A nanobody against glycerate kinase, edit by edit

Target, glycerate kinase from Mycobacterium sp. Root135: MGCTEIVLALGGSVSTDGGAGMLHALGAMLHSLRGRPLTLGINAIGNAAYLDLAGLDPRVANTTFTVVADVTNPLLGPYGAATAFGPSKGATHAQVVILERRLRGWSELVNAATGTDMTLTPGAGAAGGTGFAAMAVLGANFRHLVTPANPIVLDNP

Starting nanobody (numbered sequentially, not by an antibody scheme): QVQLQESGGGLVQAGGSLRLSCAASGSFERIYVMGWYRQAPGKEREFVATIARSGRTDYADSVKGRFTISRDNAKNTVYLQMNSLKPEDTAVYYCAVIASLPDGGYSPGEYWGQGTQVTVSS

The predicted pose of the binder on its target:
């Protein structure tokens, strides 16, 4: 039998997809307005009408997920995944606007499928929004990894 | 359980207009997509139009520009405004929804109405 506890150590190398890739790998499925399953890709969220969670790996229900991240940013807004972290990943201003819109559309699909809204939850913006998907869909607990402040910086004015 | 009640069908002359309505009632948590399909005698049921909760729409090419789908999320009702009707539009029109039930853990299911006849005479 597999592990009953999984720790998601989220870093900055994850694409800014709001955790859609992770959920798809676990069996979640986006469907079009005509009910067709969508292949996951850059346009899937924009073309999707709903998220079907019935296909999630049944072991998810018996697994405790913990997200460990060094940021507490929300998914959306001026401190969200796209705006706060997009430029450091090479995104232009125009690309940040596109990413924010995609994340908002994604969050609406997830919120509808789960009946919750985790977009403002601390850590939802971690790892391109993977924190959001883990908390909203997998029921993950969030653990903020706080690195001690460097005292030399504080003592060197 | 979701119950769908279509209304607004009937007989109309070519070039005329009809407005179909479909009200969803019963036990549901959320209606994701509402839409219309139709079946003419001797033909397979075909897609007409759908609308998401967000208001985003899709139409079959054969009705684009003539039919307009809309929904009222507060009333859980979908409408199909059918203009410039042609004899080829004659069919039984079915309301369909994709919805989740409270006891289904938000898993979507597909639900259908009993249909309403639209007849377009020349």
């Amino acid at each position: 039998m597999g592990c009953t506890e999984i720790v998601l150590a989220l870093g900055g190398s994850v694409s800014t997809d709001g955790g859609a890739g992770m959920l798809h790998a676990l069996g979640a499925m986006l469907h079009s307005l005509r009910g067709r399953p969508l292949t996951l890709g850059i346009n899937a969220i924009g073309n999707a009408a709903y998220l079907d969670l019935a296909g999630l790996d049944p072991r998810v229900a018996n697994t405790t997920f913990t997200v460990v991240a060094d940021v507490t940013n929300p998914l959306l807004g001026p401190y969200g995944a796209a705006t706060a972290f997009g430029p450091s990943k090479g995104a232009t201003h125009a690309q940040v606007v596109i990413l924010e819109r995609r994340l908002r559309g994604w969050s609406e699909l997830v919120n509808a499928a789960t009946g919750t809204d985790m977009t403002l939850t601390p850590g939802a913006g971690a790892a391109g929004g993977t924190g959001f998907a883990a908390m909203a869909v997998l029921g993950a607990n969030f653990r903020h990894l706080v690195t001690p402040a460097n005292p030399i910086v504080l003592d060197n004015p | 359980q979701v119950q769908l009640q279509e209304s607004g069908g009937g007989l109309v002359q070519a070039g005329g207009s009809l407005r179909l309505s479909c009200a969803a009632s019963g036990s549901f948590e959320r209606i994701y997509v509402m839409g219309w399909y139709r079946q003419a005698p001797g033909k397979e049921r075909e897609f007409v139009a759908t609308i998401a909760r967000s208001g985003r729409t899709d139409y079959a090419d054969s009705v684009k520009g003539r039919f307009t789908i809309s929904r009222d999320n507060a009333k859980n009702t979908v409408y199909l405004q059918m203009n410039s009707l042609k004899p080829e539009d004659t069919a039984v029109y079915y309301c369909a929804v994709i919805a989740s039930l409270p006891d289904g853990g938000y898993s979507p299911g597909e639900y259908w109405g009993q249909g309403t006849q639209v007849t377009v005479s020349s």

Nothing was measured in an assay; all structures and effects on binding are a model's predictions.

1. The first candidate was Y32→L + R53→Y + R56→A + Y106→F. Binder Y32 in CDR1 had rested on target Y50 and A112, and Y106 in CDR3 on target A113. In CDR2, R53 had no steady partner, while R56 lay against target L33 and hydrogen-bonded to the backbone of N47 and A48. The variant was predicted to bind less avidly than the starting sequence, which remained the working design. It could not be placed reliably on the target. Alanine cannot make the arginine's hydrogen bonds, a plausible cost, but no single edit could be blamed.

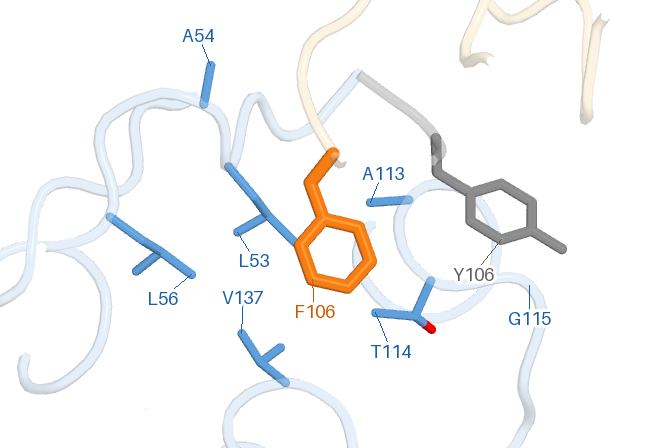
The Y106→F edit near target L53, A113, T114 and V137, with the old side chain gray, the new one orange and target residues blue. These views use one predicted model apiece and draw its polar contacts as dashes; a bond that most other predictions lack is treated as absent in the text.

2. R30→K changed a CDR1 arginine that leaned on target A112 and hydrogen-bonded to its backbone. Modelled binding was weaker than that of the working design, and no dependable pose emerged. Lysine keeps the positive charge, so the hydrogen-bonding geometry of the side chain may have mattered more than its charge.

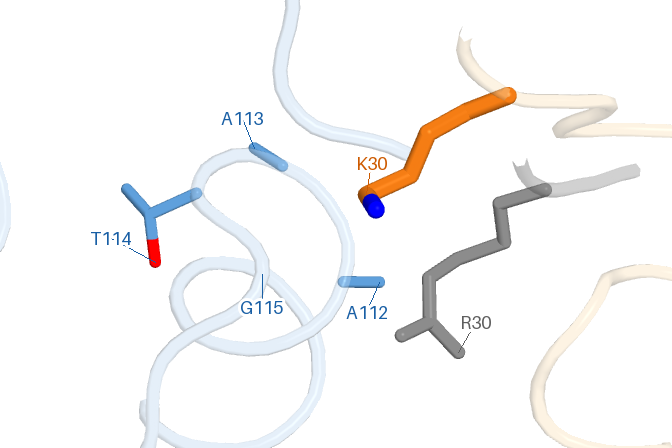
R30→K beside target A112, A113, T114 and G115.

3. R53→P replaced a CDR2 arginine with no lasting target contact. Computationally, this binder compared unfavorably with the working design. Its placement was uncertain, and the old contacts did not explain the loss. Proline restricts the backbone and may have distorted the loop carrying binder R56.

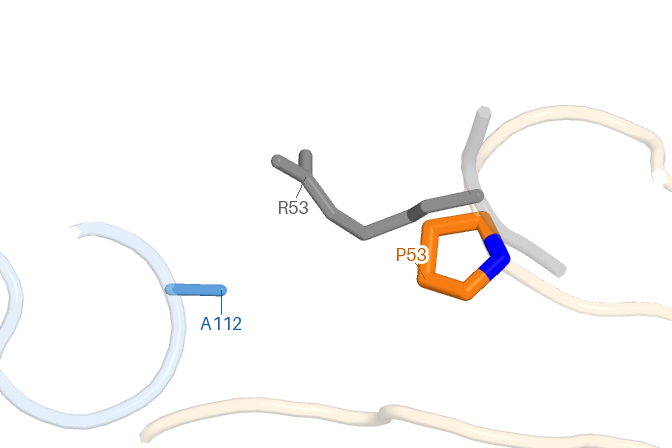
R53→P with target A112.

4. D58→N altered a CDR2 aspartate that sat against target L33 and formed a salt bridge with target R34. Predicted binding after the edit was far worse than that of the working design, with no trustworthy pose. Asparagine is nearly the same size and shape but neutral, which pointed to the negative charge as the important feature.

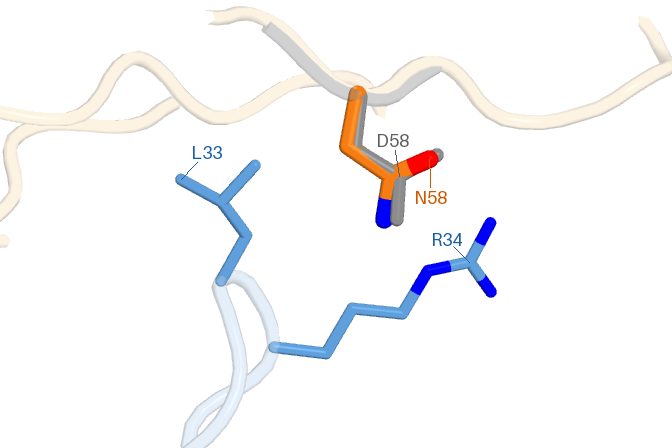
D58→N laid onto the earlier design's pose, with target L33 and R34.

5. D58→T put a small hydroxyl side chain in place of the same partner of target L33 and R34. This candidate was dropped, as it was expected to bind far worse. Its contacts could not be established, but a neutral hydrogen-bonding group was apparently no substitute for a carboxylate facing arginine.

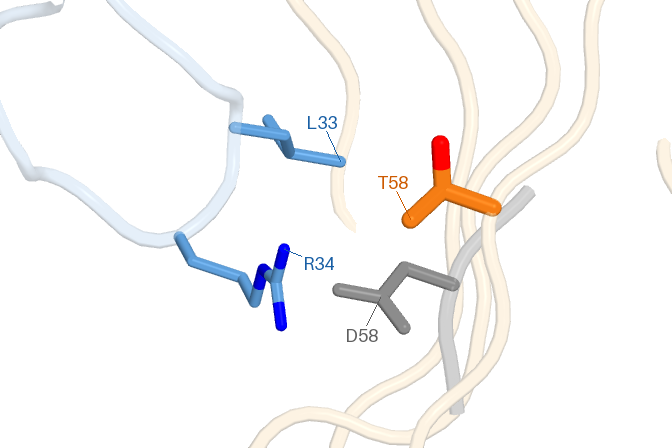
D58→T next to target L33 and R34.

6. D58→V made that position, beside target L33 and R34, hydrophobic. In the model, the edit strongly disfavored binding relative to the working design and left no settled pose. Valine might suit a neighboring leucine, but like asparagine and threonine it cannot form the salt bridge, the likeliest reason that all three fared badly.

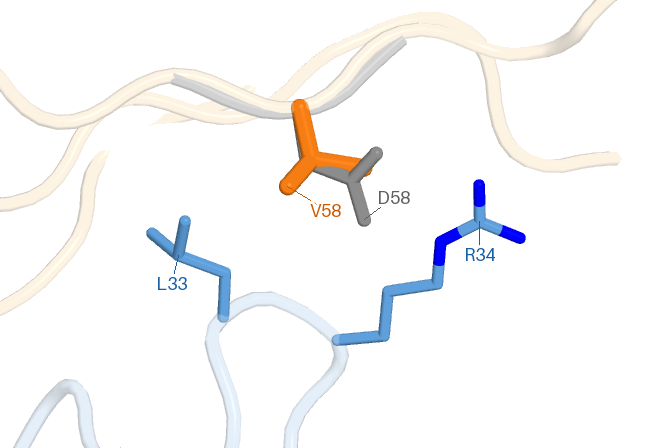
D58→V superimposed on the earlier design's pose, near target L33 and R34.

7. I98→P replaced a CDR3 isoleucine that pressed against target Y50. The variant was predicted to bind far less avidly than the working design. No reliable complex was obtained. Proline could have both reduced the hydrophobic contact with the tyrosine ring and disturbed the backbone at the base of CDR3.

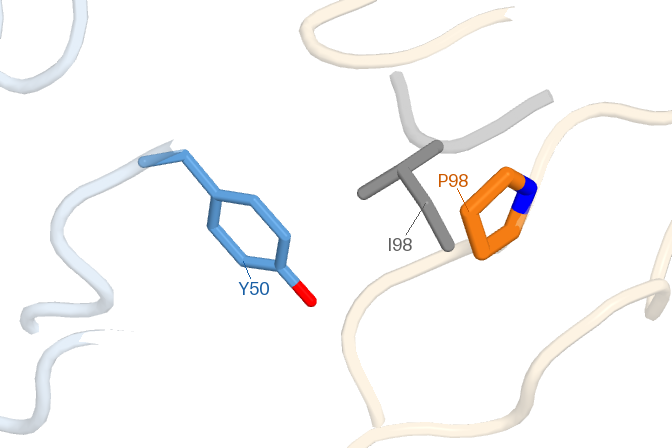
I98→P beside target Y50.

8. S100→R lengthened a CDR3 residue that had no consistent contact with the target. Computed binding was stronger, and the candidate became the working design. The arginine hydrogen-bonded to the backbone of target A112 and A113, while binder R30 lost its bond to A112. These target residues lie in a helical stretch just before a loop, where backbone carbonyls are often free to accept hydrogen bonds. Arginine probably reached oxygens that serine could not.

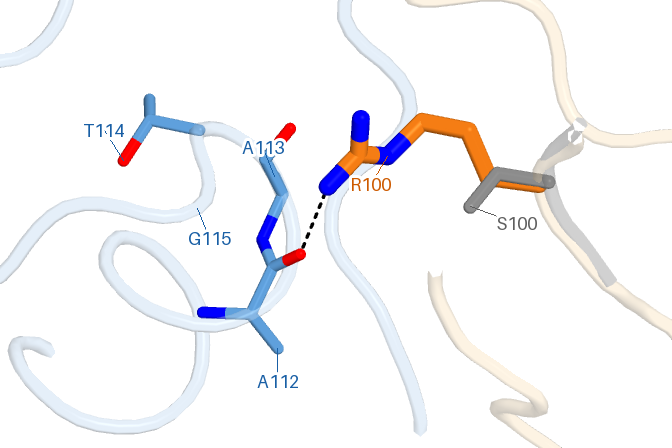
S100→R with target A112, A113, T114 and G115.

9. A52→G removed a CDR2 methyl group that only grazed target L33 and A49. Computationally, this binder compared favorably with the working design, and the edit was carried forward. The glycine still brushed target L33. Elsewhere, binder R30 regained its hydrogen bond to the backbone of target A112, and the backbone of binder Y59 lost its bond to target R34. The extra room or flexibility may have let the nanobody settle differently, though the contacts gave no clear explanation.

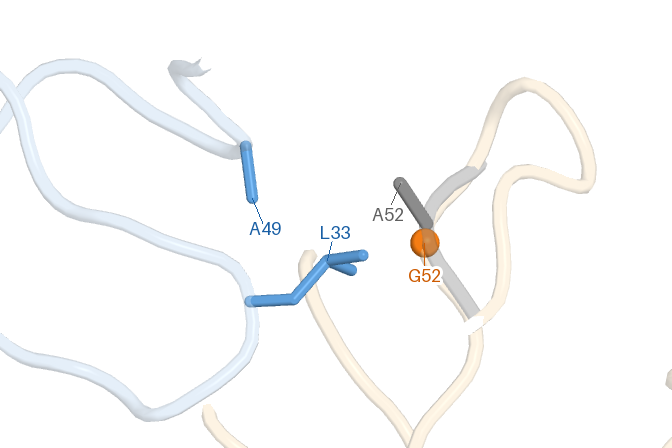
A52→G near target L33 and A49.

10. I98→L exchanged the CDR3 residue lying on target Y50 for its isomer. Binding after the edit was predicted to be far worse than that of the working design, and the pose was unresolved. Leucine preserves size and hydrophobicity but moves the branch point. Together with the proline result, this suggested that the site depends on the particular shape of isoleucine.

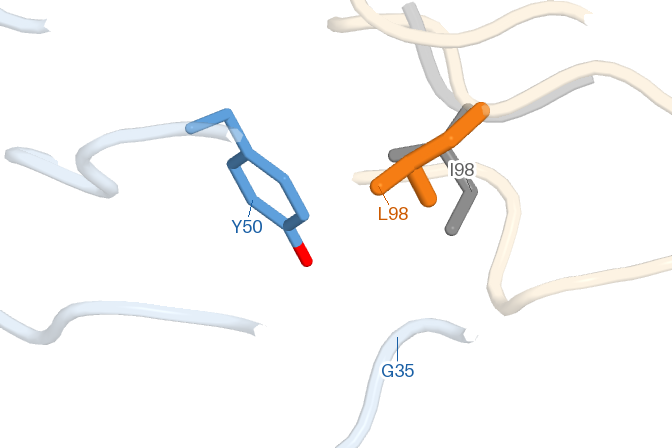
I98→L with target G35 and Y50.

11. Y32→F + V33→L + R56→Y + S107→N spanned all three CDRs. Binder Y32 had contacted target Y50 and A112, and V33 target L33 and Y50. Binder R56 had lain along target L33 and N47, bonding to the backbone of N47 and A48, while binder S107 just reached target A54. The candidate was discarded, with far worse predicted binding and no credible pose. Losing the arginine's hydrogen bonds or crowding binder position 33 could have been responsible, but the effects were not separable.

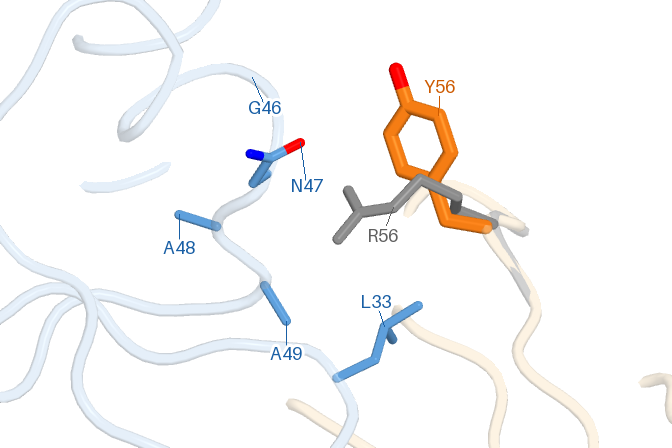
R56→Y laid onto the earlier design's pose, with target L33, N47 and A48.

12. P102→A + Y106→W + S107→N + E110→R fell entirely within CDR3. Binder P102 and E110 had no steady partners, Y106 by now rested on target L53, and S107 skimmed target A54. Together the edits favored binding in the model, and all four entered the working design. W106 spread across target L53, T114 and V137, N107 settled against target A54, and R110 hydrogen-bonded to the backbone of target R34. Binder A102 made no lasting contact, and R30 again lost its bond to target A112. The larger indole plausibly covered a mostly nonpolar patch more fully, while arginine supplied a donor that glutamate lacks. The gain, however, could be credited only to the set.

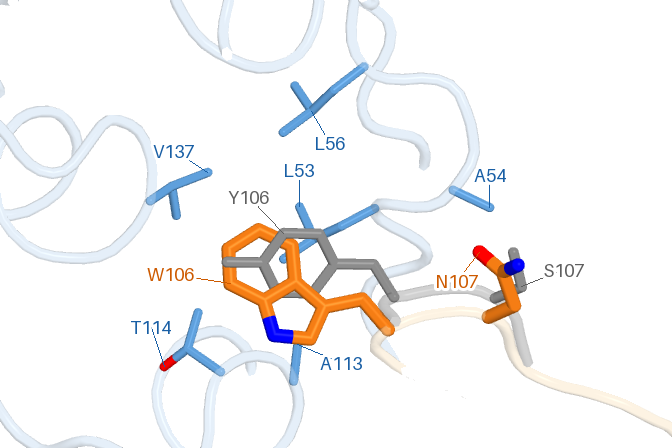
Y106→W + S107→N among target L53, A54, T114 and V137.

13. R100→F replaced the CDR3 arginine bonded to the backbone of target A112 and A113. The variant was expected to bind far less avidly than the working design, and it could not be positioned with confidence. Phenylalanine offers bulk but no side-chain donor. With serine also inferior here, the position seemed to need both reach and hydrogen bonding.

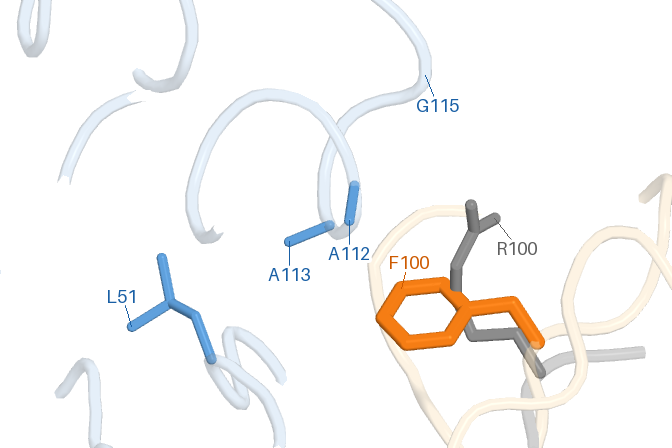
R100→F near target L51, A112, A113 and G115.

14. R30→S + Y32→L + V33→G + W106→V shrank four side chains. In CDR1, R30 had only brushed target A112, Y32 lay on target Y50 and A112, and V33 met target L33 and Y50. In CDR3, W106 covered target L53, T114 and V137. Modelled binding was far weaker than that of the working design, without a dependable pose. Removing so much side-chain surface probably left gaps at the interface, although each edit's share was unknown.

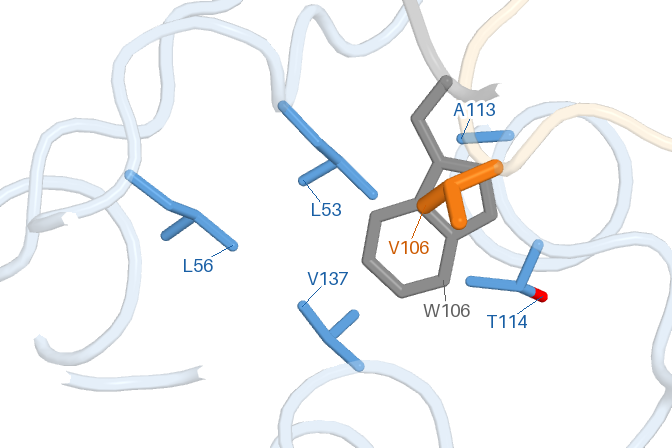
W106→V with target L53, T114 and V137.

15. R30→K + Y32→F + V33→E + T50→Q changed the same CDR1 residues, which faced target A112, Y50 and L33. It also replaced binder T50 in CDR2, which hydrogen-bonded to the backbone of target L33. Computationally, this binder compared very unfavorably with the working design, and its contacts remained undefined. A carboxylate between a leucine and a tyrosine ring would be costly to bury, and glutamine may be too long to reproduce threonine's bond. Neither edit was tested alone.

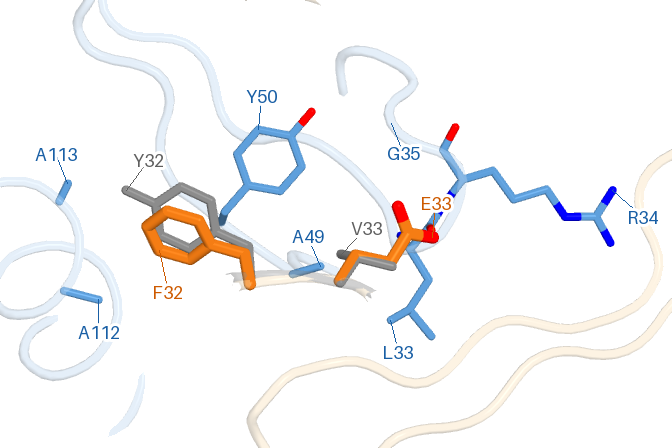
Y32→F + V33→E superimposed on the earlier design's pose, with target L33, Y50 and A112.

16. G104→D added an acidic side chain at a CDR3 position with no regular target contact. Predicted binding was on par with that of the working design, and the edit was not kept. The aspartate found no steady partner either, so it probably faced solvent.

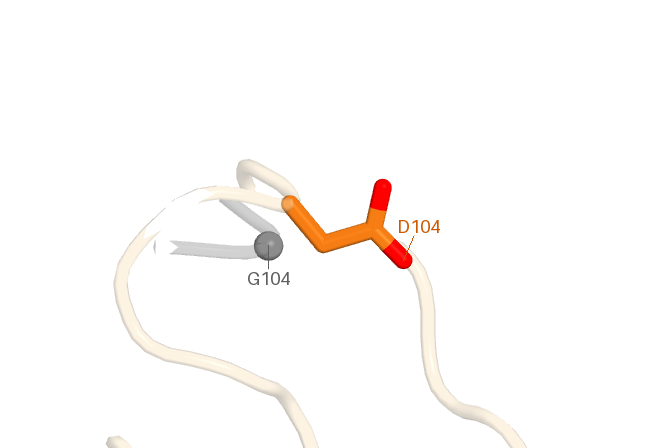
G104→D, with no target residue close enough to be drawn.

17. V33→P + I98→V + W106→I + N107→D combined a CDR1 edit with three in CDR3. Binder V33 had touched target L33 and Y50, and I98 also met that tyrosine. Binder W106 had covered target L53, T114 and V137, with N107 against target A54. The candidate was dropped for far worse computed binding, and no reliable pose was found. Smaller side chains at positions 98 and 106 may have loosened the fit, but the proline or the new charge could also have contributed.

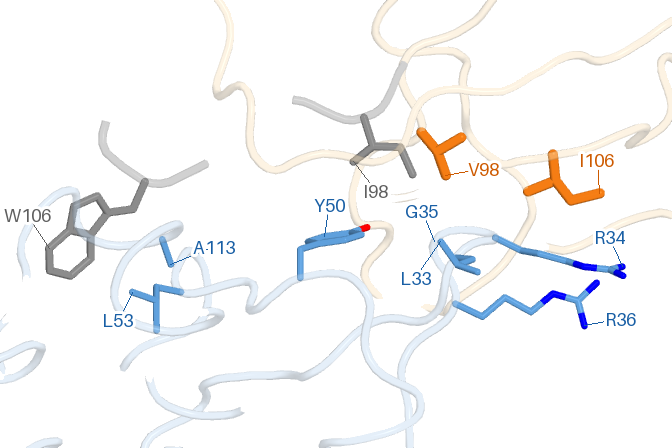
W106→I + I98→V laid onto the earlier design's pose, with target Y50, L53 and A113.

18. R30→N shortened the CDR1 arginine that was in only glancing contact with target A112. The edit had a roughly neutral influence on predicted binding, so the working design stayed unchanged. N30 hydrogen-bonded to the backbone of target A112, and binder Y32 gained a bond there too. An amide could evidently serve at this position in the model, yet the added bonds brought no clear benefit, perhaps because they merely replaced bonds to water.

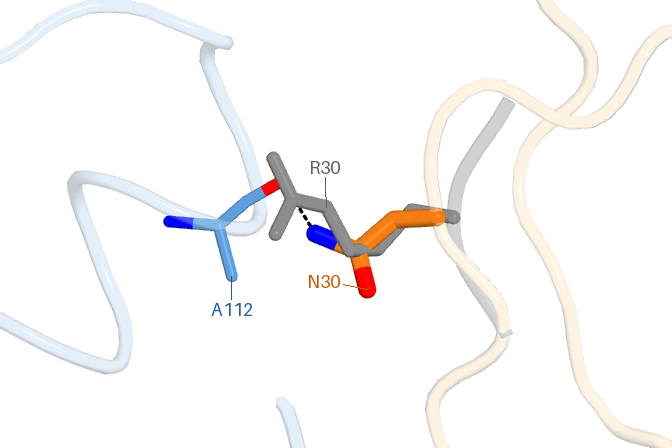
R30→N beside target A112.

The best design overall carried A52→G + S100→R + P102→A + Y106→W + S107→N + E110→R. It was predicted to bind far better than the starting nanobody, and its interface was modelled with confidence.

Final sequence: QVQLQESGGGLVQAGGSLRLSCAASGSFERIYVMGWYRQAPGKEREFVATIGRSGRTDYADSVKGRFTISRDNAKNTVYLQMNSLKPEDTAVYYCAVIARLADGGWNPGRYWGQGTQVTVSS

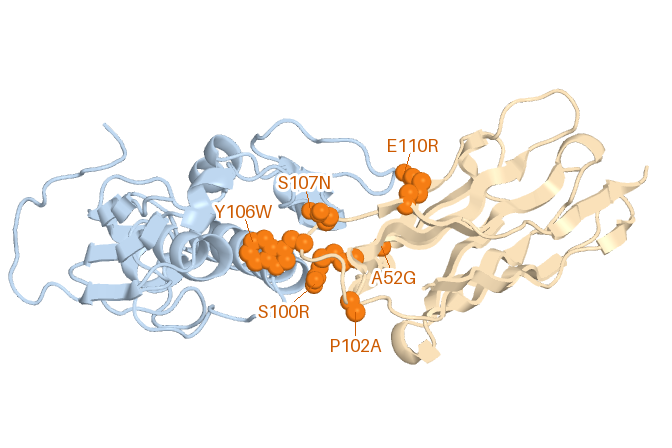
The whole final complex, with the target pale blue, the binder pale orange and the side chains that differ from the start shown as orange spheres.

Against this target, the predictions favored an aspartate at binder position 58, paired with target R34, and an isoleucine at position 98, fitted against target Y50. Binder Y32, V33 and P108 added largely nonpolar contact around that tyrosine, and framework F47 lay against target R34, though none of these was edited alone.

They also favored side chains able to donate hydrogen bonds to the target's backbone. The clearest case was arginine at binder position 100, reaching target A112 and A113. Binder T50, R56 and R110 played similar roles, and a large aromatic at position 106 covered target L53, T114 and V137, but the evidence for these came only from combined edits. Glycine was preferred to alanine at binder position 52, while positions 104 and 30 tolerated aspartate and asparagine, respectively.

The predictions argued against neutralizing binder D58, replacing R100 with a nonpolar ring, putting proline at position 53 or 98, and shrinking several interface side chains at once. Even conservative exchanges called for caution: R30→K weakened predicted binding in the starting design, and I98→L and D58→N weakened it severely.